Interviewer: The target is the bacterial mRNA interferase YafQ: MQKISISIWMLHVVELLANDKSLEPRHRDHPLTGDWKDHRDCHIKPDLVLIYRKPDAGRLQLVRLGSHSELRW

The starting design is an 84-residue minibinder: QSPEERVVELILKLLAGIKGSRRLMRKIVAILLKFVSIPPNDNDEYDSLKADTNETLDSAKEEGNPGAAEVIKIFLKIVEIFQQ

In silico complex, binder last:
Amino acid sequence: MQKISISIWMLHVVELLANDKSLEPRHRDHPLTGDWKDHRDCHIKPDLVLIYRKPDAGRLQLVRLGSHSELRW
Amino acid sequence: QSPEERVVELILKLLAGIKGSRRLMRKIVAILLKFVSIPPNDNDEYDSLKADTNETLDSAKEEGNPGAAEVIKIFLKIVEIFQQ
Repeated sequence: MQKISISIWMLHVVELLANDKSLEPRHRDHPLTGDWKDHRDCHIKPDLVLIYRKPDAGRLQLVRLGSHSELRW
Repeated sequence: QSPEERVVELILKLLAGIKGSRRLMRKIVAILLKFVSIPPNDNDEYDSLKADTNETLDSAKEEGNPGAAEVIKIFLKIVEIFQQ
């Protein structure tokens, strides 16, 4: 199964985050700084970014979801 | 991109900015995964999905999360439309 839909990739990433699992290196999960401190950026696909945060041990917040152009336009 | 996949993308974008428990988020992922997997005209699977969606809605209400509850209600209406 070499081809997986964007929706399945999105759900897979969110499932891992909700279960406090590590993301694979290809998702480039990393913290943001400055005005985005306490937020993280990960790549569902190379041009599909999820910005998220875990405000406490029990919560997950999806903050932004979109391509680089949709998020930075 | 199938209509079901467009719905999943919409629901996830509507959830943007809403805080939820990790348990609630897992329940939401589960109902979305089920939705994209239902064969056409499988009423038993749609009935099962609606039951799971109502349980997820109840969970959002129990944790005091009206934003998530509204998104789950939208999803339930969409599921009902697809079942018809």

Where is the site?

Designer: It spans a helical stretch of the target, including Ser7, Met10, Leu11, Val14 and Ala18, and the strands and loop from Arg53 to Leu65. All structures and binding effects here are computed, not measured. The starting design has no reliable placement on the target. It is our first baseline, meaning the best design so far, on which each round builds.

Interviewer: Judge E9A: does binding drop?

Designer: No, it is predicted to hold steady. The binder's first helix loses an acidic side chain, but neither version docks convincingly. Glu9 stays.

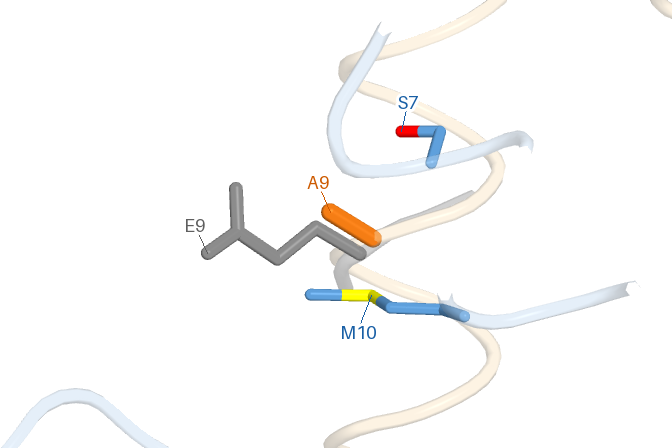
E9A, with the old side chain in gray, the new one in orange, and target Ser7 and Met10 in blue. In every panel, a dashed line is a polar contact in that particular model; the text follows the consensus of the predictions, so the two can differ.

Interviewer: Is R26K something I'd regret ordering?

Designer: Not really; predicted binding is about the same. Lysine preserves the positive charge on the binder's second helix, and the placement remains uncertain. Arg26 stays.

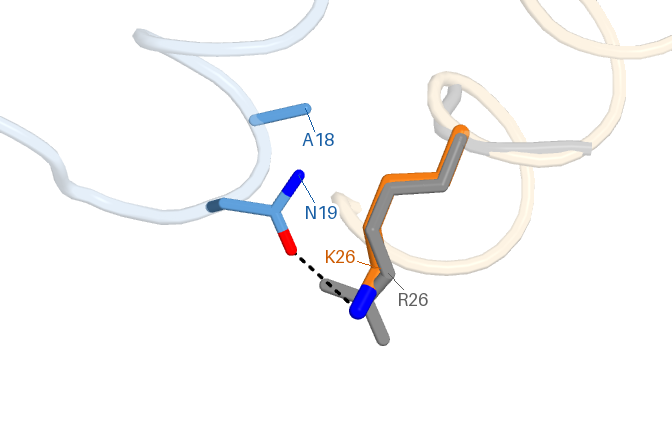
R26K with target Ala18 and Asn19.

Interviewer: True or false: G17A/L33Q would outperform the baseline.

Designer: False, they are predicted to tie. Alanine restricts a flexible binder loop and glutamine makes the second helix more polar, but no dependable pose results. Neither is kept.

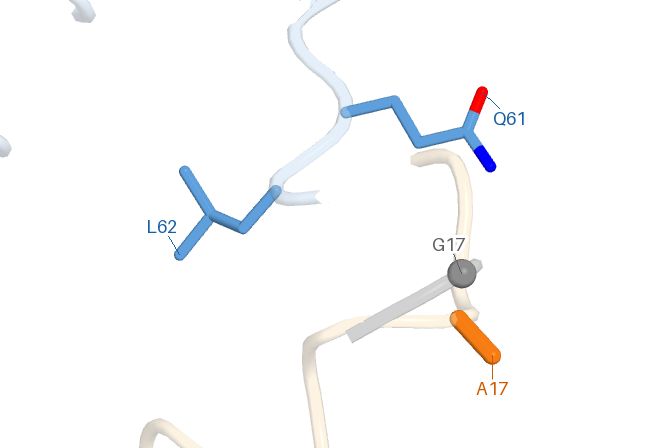
G17A with target Gln61 and Leu62.

Interviewer: My colleague thinks R26Q binds more poorly than the baseline. Is that so?

Designer: No, computed binding is comparable. Removing the charge at binder position 26 matters as little as preserving it with lysine, at least while the pose is unresolved. The baseline stands.

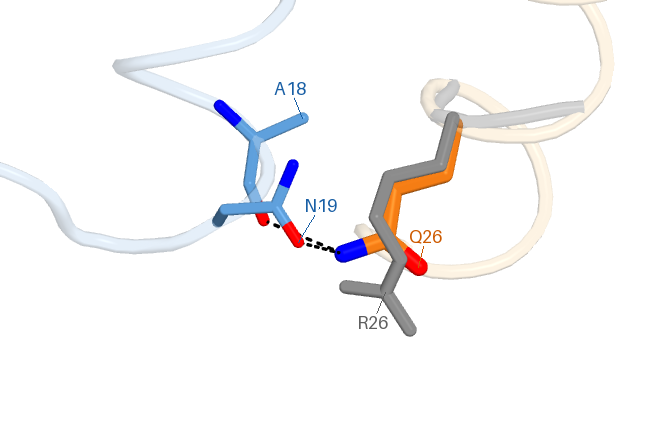
R26Q with target Ala18 and Asn19.

Interviewer: Does binding drop with L15K/L32W?

Designer: Yes, predicted binding drops, so both binder leucines stay. The first helix gains a charge and the second a bulky ring. Without a trustworthy pose, I can't trace the loss to a contact or to either mutation.

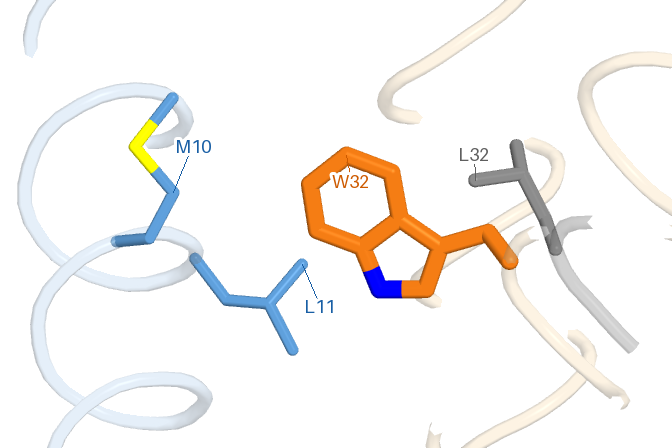
L32W with target Met10 and Leu11, the old binder laid onto the new pose.

Interviewer: Would I regret ordering L33E?

Designer: Not really; expected binding is unchanged. An acid replaces a hydrophobic side chain on the binder's second helix, and where the binder sits is still unclear. Leu33 remains.

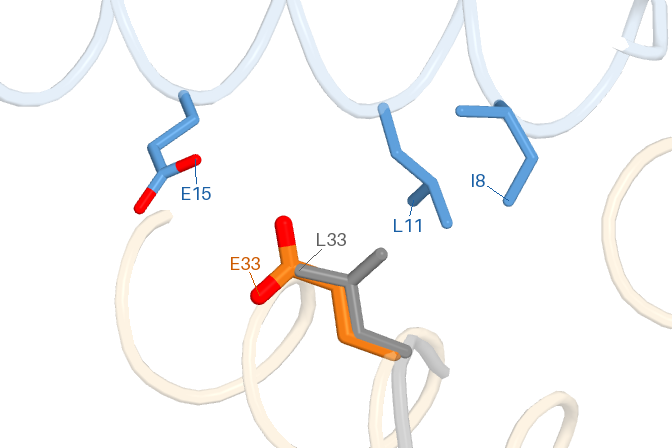
L33E with target Ile8, Leu11 and Glu15.

Interviewer: True or false: Q1L/E63G beats the baseline.

Designer: False, the predictions put them level. The binder's first residue turns hydrophobic and its third helix trades an acid for flexible glycine, without settling the pose. Neither carries forward.

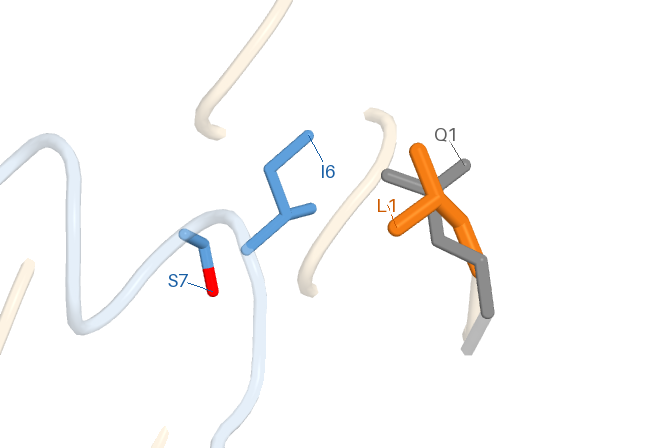
Q1L with target Ile6 and Ser7.

Interviewer: My colleague expects weaker binding from V29H/L33Y. Your opinion?

Designer: The prediction agrees, and the pair is dropped. Both put larger, more polar rings on the binder's second helix. That face may prefer aliphatic side chains, but there are no reliable contacts to confirm it or separate the two.

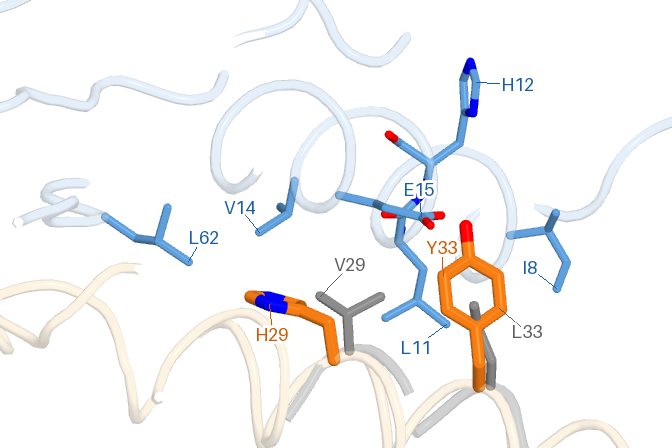
V29H/L33Y with target Ile8, Leu11, His12, Val14, Glu15 and Leu62.

Interviewer: Judge L32Y: does binding fall?

Designer: No, modelled binding holds steady. An aromatic ring here on the binder's second helix leaves the docking as uncertain as before, so Leu32 stays.

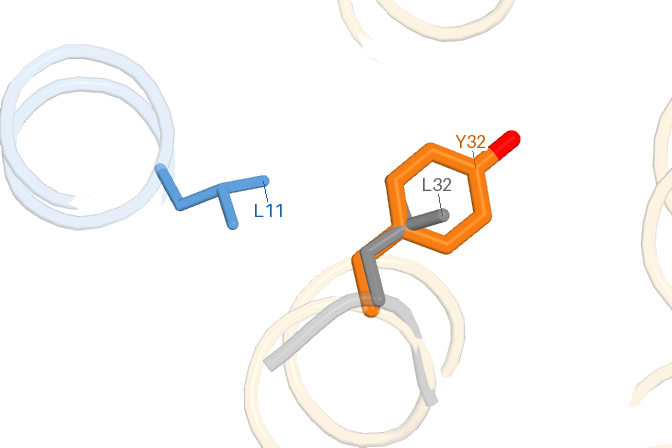
L32Y with target Leu11.

Interviewer: Is I18N an order I'd regret?

Designer: Not really; predicted binding is much the same. A hydrophobic residue in the binder loop becomes a polar amide, with no convincing placement either way. Ile18 stays.

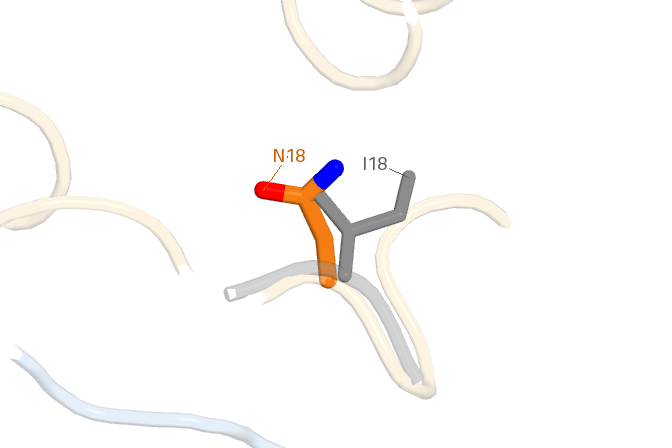
I18N, with no target residue close enough to be drawn.

Interviewer: True or false: R22K would outperform the baseline.

Designer: True, by a large predicted margin, and it becomes the baseline. The binder now has a well-defined pose. Its Lys22, in the second helix, lies against target Ala18, Asp20, Lys54, Gly58 and Arg59. It forms a salt bridge with Asp20 and hydrogen bonds to the backbone of target Ala57, while its own backbone bonds to that of Gly58. Target Lys54 does put a like charge nearby. Since arginine is also positive, I infer that its bulkier, branched tip fits this spot poorly.

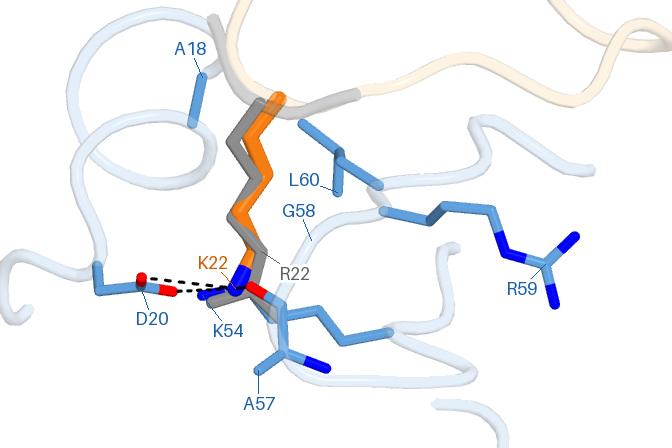
R22K with target Ala18, Asp20, Lys54, Ala57, Gly58, Arg59 and Leu60.

Interviewer: My colleague thinks K22E binds more poorly. Is that true?

Designer: No, predicted binding is comparable. Binder Glu22 loses the bond to target Ala57 and swaps electrostatic partners, bridging to target Lys54 while sitting near the like charge of Asp20. The backbone bond to target Gly58 survives. With both charges on offer, the site seems to accept a slender side chain of either sign. Lys22 stays.

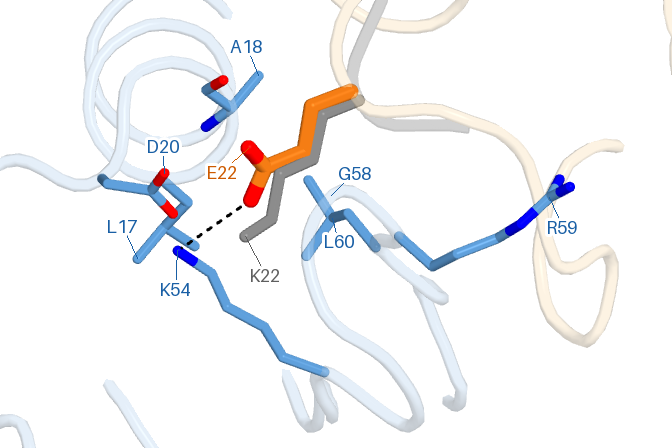
K22E with target Ala18, Asp20, Lys54, Gly58 and Arg59.

Interviewer: Judge G20I: does binding drop?

Designer: No, predicted binding climbs sharply, and Ile20 joins the baseline. This binder loop residue makes the same backbone hydrogen bond with target Leu60 before and after. The gains appear elsewhere: binder Lys19 now rests against target Arg59, and binder Met25 against target Val14 and Ala18. Isoleucine allows far fewer backbone shapes than glycine, so it may hold the loop in one that seats its neighbours.

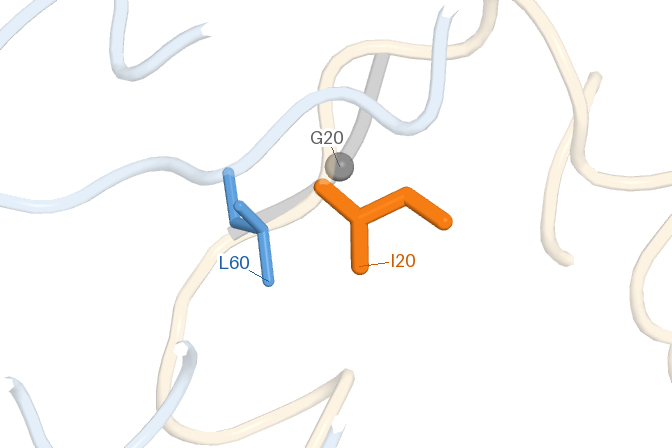
G20I with target Leu60.

Interviewer: Would I regret ordering L33V?

Designer: Not really; computed binding is about unchanged. The smaller valine still reaches target Leu11 from the second helix, although binder Leu12 loses its contact with that residue. Either aliphatic side chain appears adequate, and Leu33 stays.

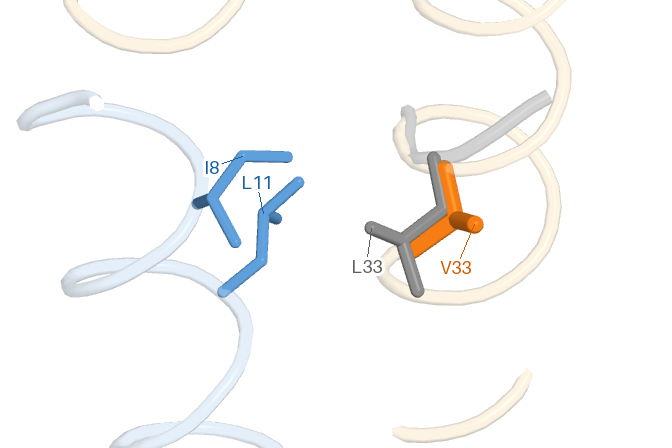
L33V with target Ile8 and Leu11.

Interviewer: True or false: E5D/K19I would beat the baseline.

Designer: True, it is predicted to bind better, and both carry forward. In the binder's first helix, Glu5 hydrogen bonds to target Ser5 and touches Ser7; the shorter Asp5 bonds to both serines and also meets target Ile6. In the binder loop, Ile19 keeps lysine's contacts with target Pro55, Arg59 and Gln61 but removes a positive charge near target Arg53 and Arg59. Binder Lys22 also settles against target Ala57. Extra hydrogen bonding or reduced repulsion could explain the gain, and this round can't separate them.

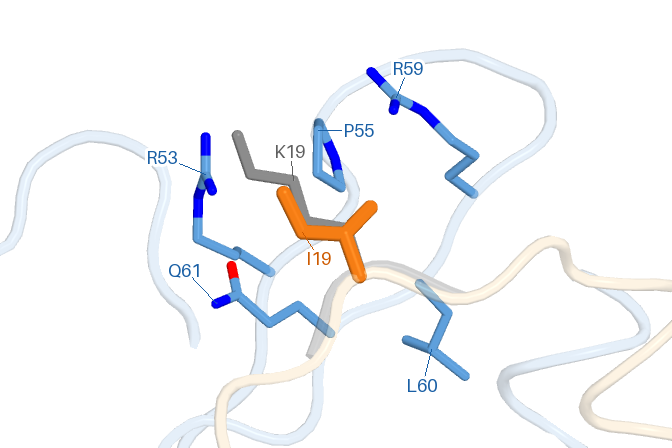
K19I with target Arg53, Pro55, Arg59, Leu60 and Gln61.

Interviewer: My colleague suspects V8M weakens binding. Do you agree?

Designer: Yes, the prediction supports your colleague, so Val8 stays. Both side chains reach from the binder's first helix to target Ser7 and Leu11, so the contacts don't explain the loss. Perhaps the longer, more flexible methionine fits less neatly than compact valine.

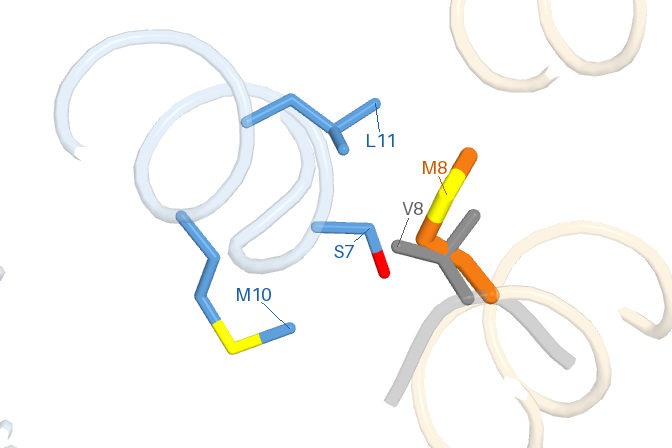
V8M with target Ser7, Met10 and Leu11.

Interviewer: Judge I20W/V36L: does binding fall?

Designer: Yes, it is predicted to fall, and neither is kept. Binder Trp20 retains the backbone bond with target Leu60. On the second helix, Val36 only grazes target Ser7 and Ile8, whereas Leu36 sits against Ile8. Binder Asp5 gains a backbone hydrogen bond to target Ser7, but binder Ile19 loses touch with target Pro55. Tryptophan may shape the loop less well than isoleucine, though either mutation could be responsible.

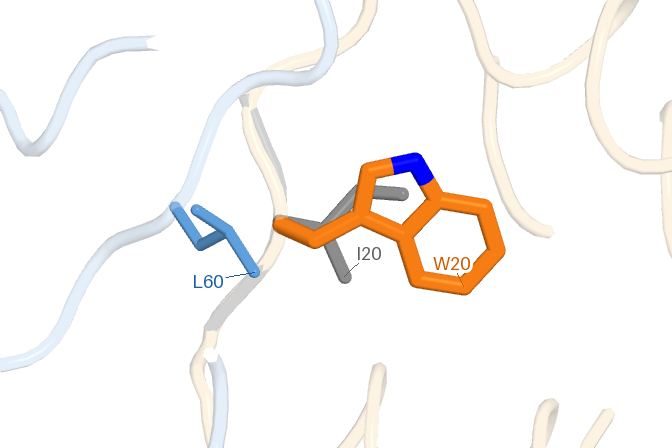
I20W with target Leu60.

Interviewer: Is D5R/E9N something I'd regret ordering?

Designer: Probably; predicted binding gets worse, and the baseline stands. Binder Arg5 touches target Ser5 and Ser7, but a backbone bond to Ser7 replaces aspartate's hydrogen bonds to both, and the contact with target Ile6 goes. Binder Asn9 bonds to target Ser7 while giving up glutamate's contact with Met10. The first helix seems to fit less well, through either change or both.

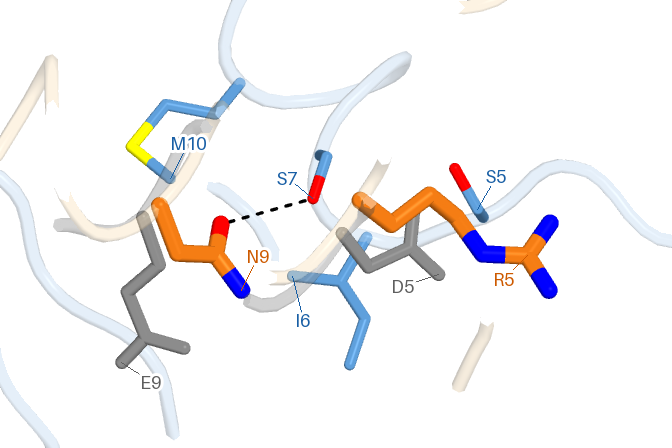
D5R/E9N with target Ser5, Ile6, Ser7 and Met10.

Interviewer: True or false: L12P would outperform the baseline.

Designer: False, it is expected to underperform, so Leu12 stays. That binder leucine lies against target Met10 and Leu11, while proline reaches only Met10, and binder Asp5 also loses its packing against target Ser7. Proline lacks the backbone hydrogen that a helix needs for bonding, so it probably distorts the first helix as well as shrinking the hydrophobic contact.

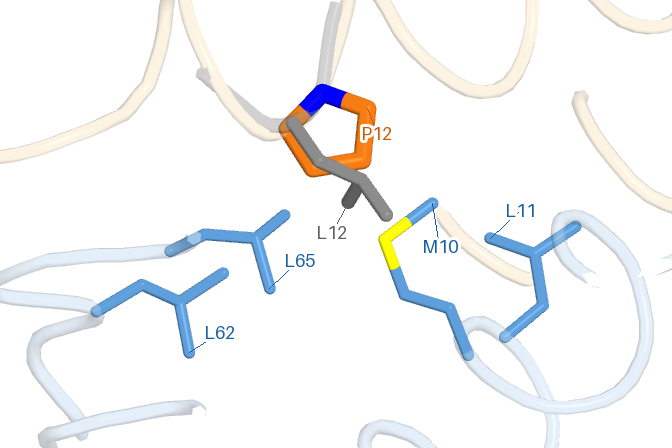
L12P with target Met10, Leu11, Leu62 and Leu65.

Interviewer: Which design ranks best overall?

Designer: The one carrying E5D/K19I/G20I/R22K, which has a confidently modelled interface and is predicted to bind far better than the start: QSPEDRVVELILKLLAGIIISKRLMRKIVAILLKFVSIPPNDNDEYDSLKADTNETLDSAKEEGNPGAAEVIKIFLKIVEIFQQ

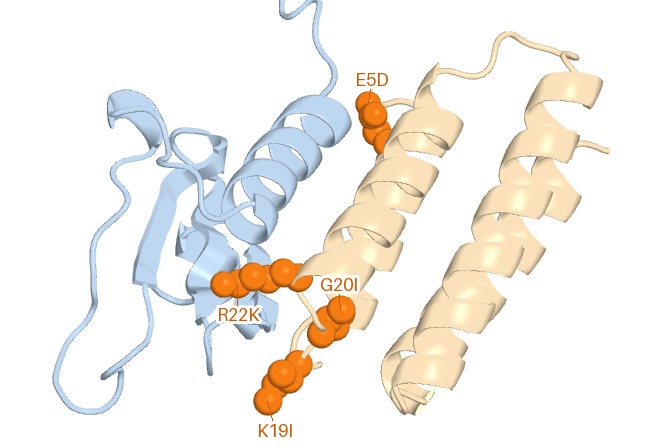
The whole final complex, with the target in pale blue, the binder in pale orange, and side chains that differ from the start as orange spheres.

Interviewer: What does this target want from a binder?

Designer: The predictions favor hydrophobic cover for the target helix. Binder Val8, Leu12, Val29, Leu32 and Leu33 gather around target Leu11, while binder Met25 spans target Val14, Ala18, Leu60 and Leu62. At one edge, a short hydrogen-bonding side chain, binder Asp5, suits target Ser5 and Ser7.

They also favor backbone pairing, with binder Gly17, Ile20 and Lys22 bonding to target Leu62, Leu60 and Gly58 respectively. The clearest preferences are isoleucine over glycine at binder position 20 and lysine over arginine at 22, where glutamate serves about as well as lysine. An uncharged, hydrophobic residue at 19 suits the nearby target arginines, though its evidence is shared with Asp5.

On the binder, the predictions argue against methionine at 8 and proline at 12. They also disfavor L15K/L32W, V29H/L33Y, I20W/V36L and D5R/E9N, but those warnings apply to the pairs, since none isolates a single mutation.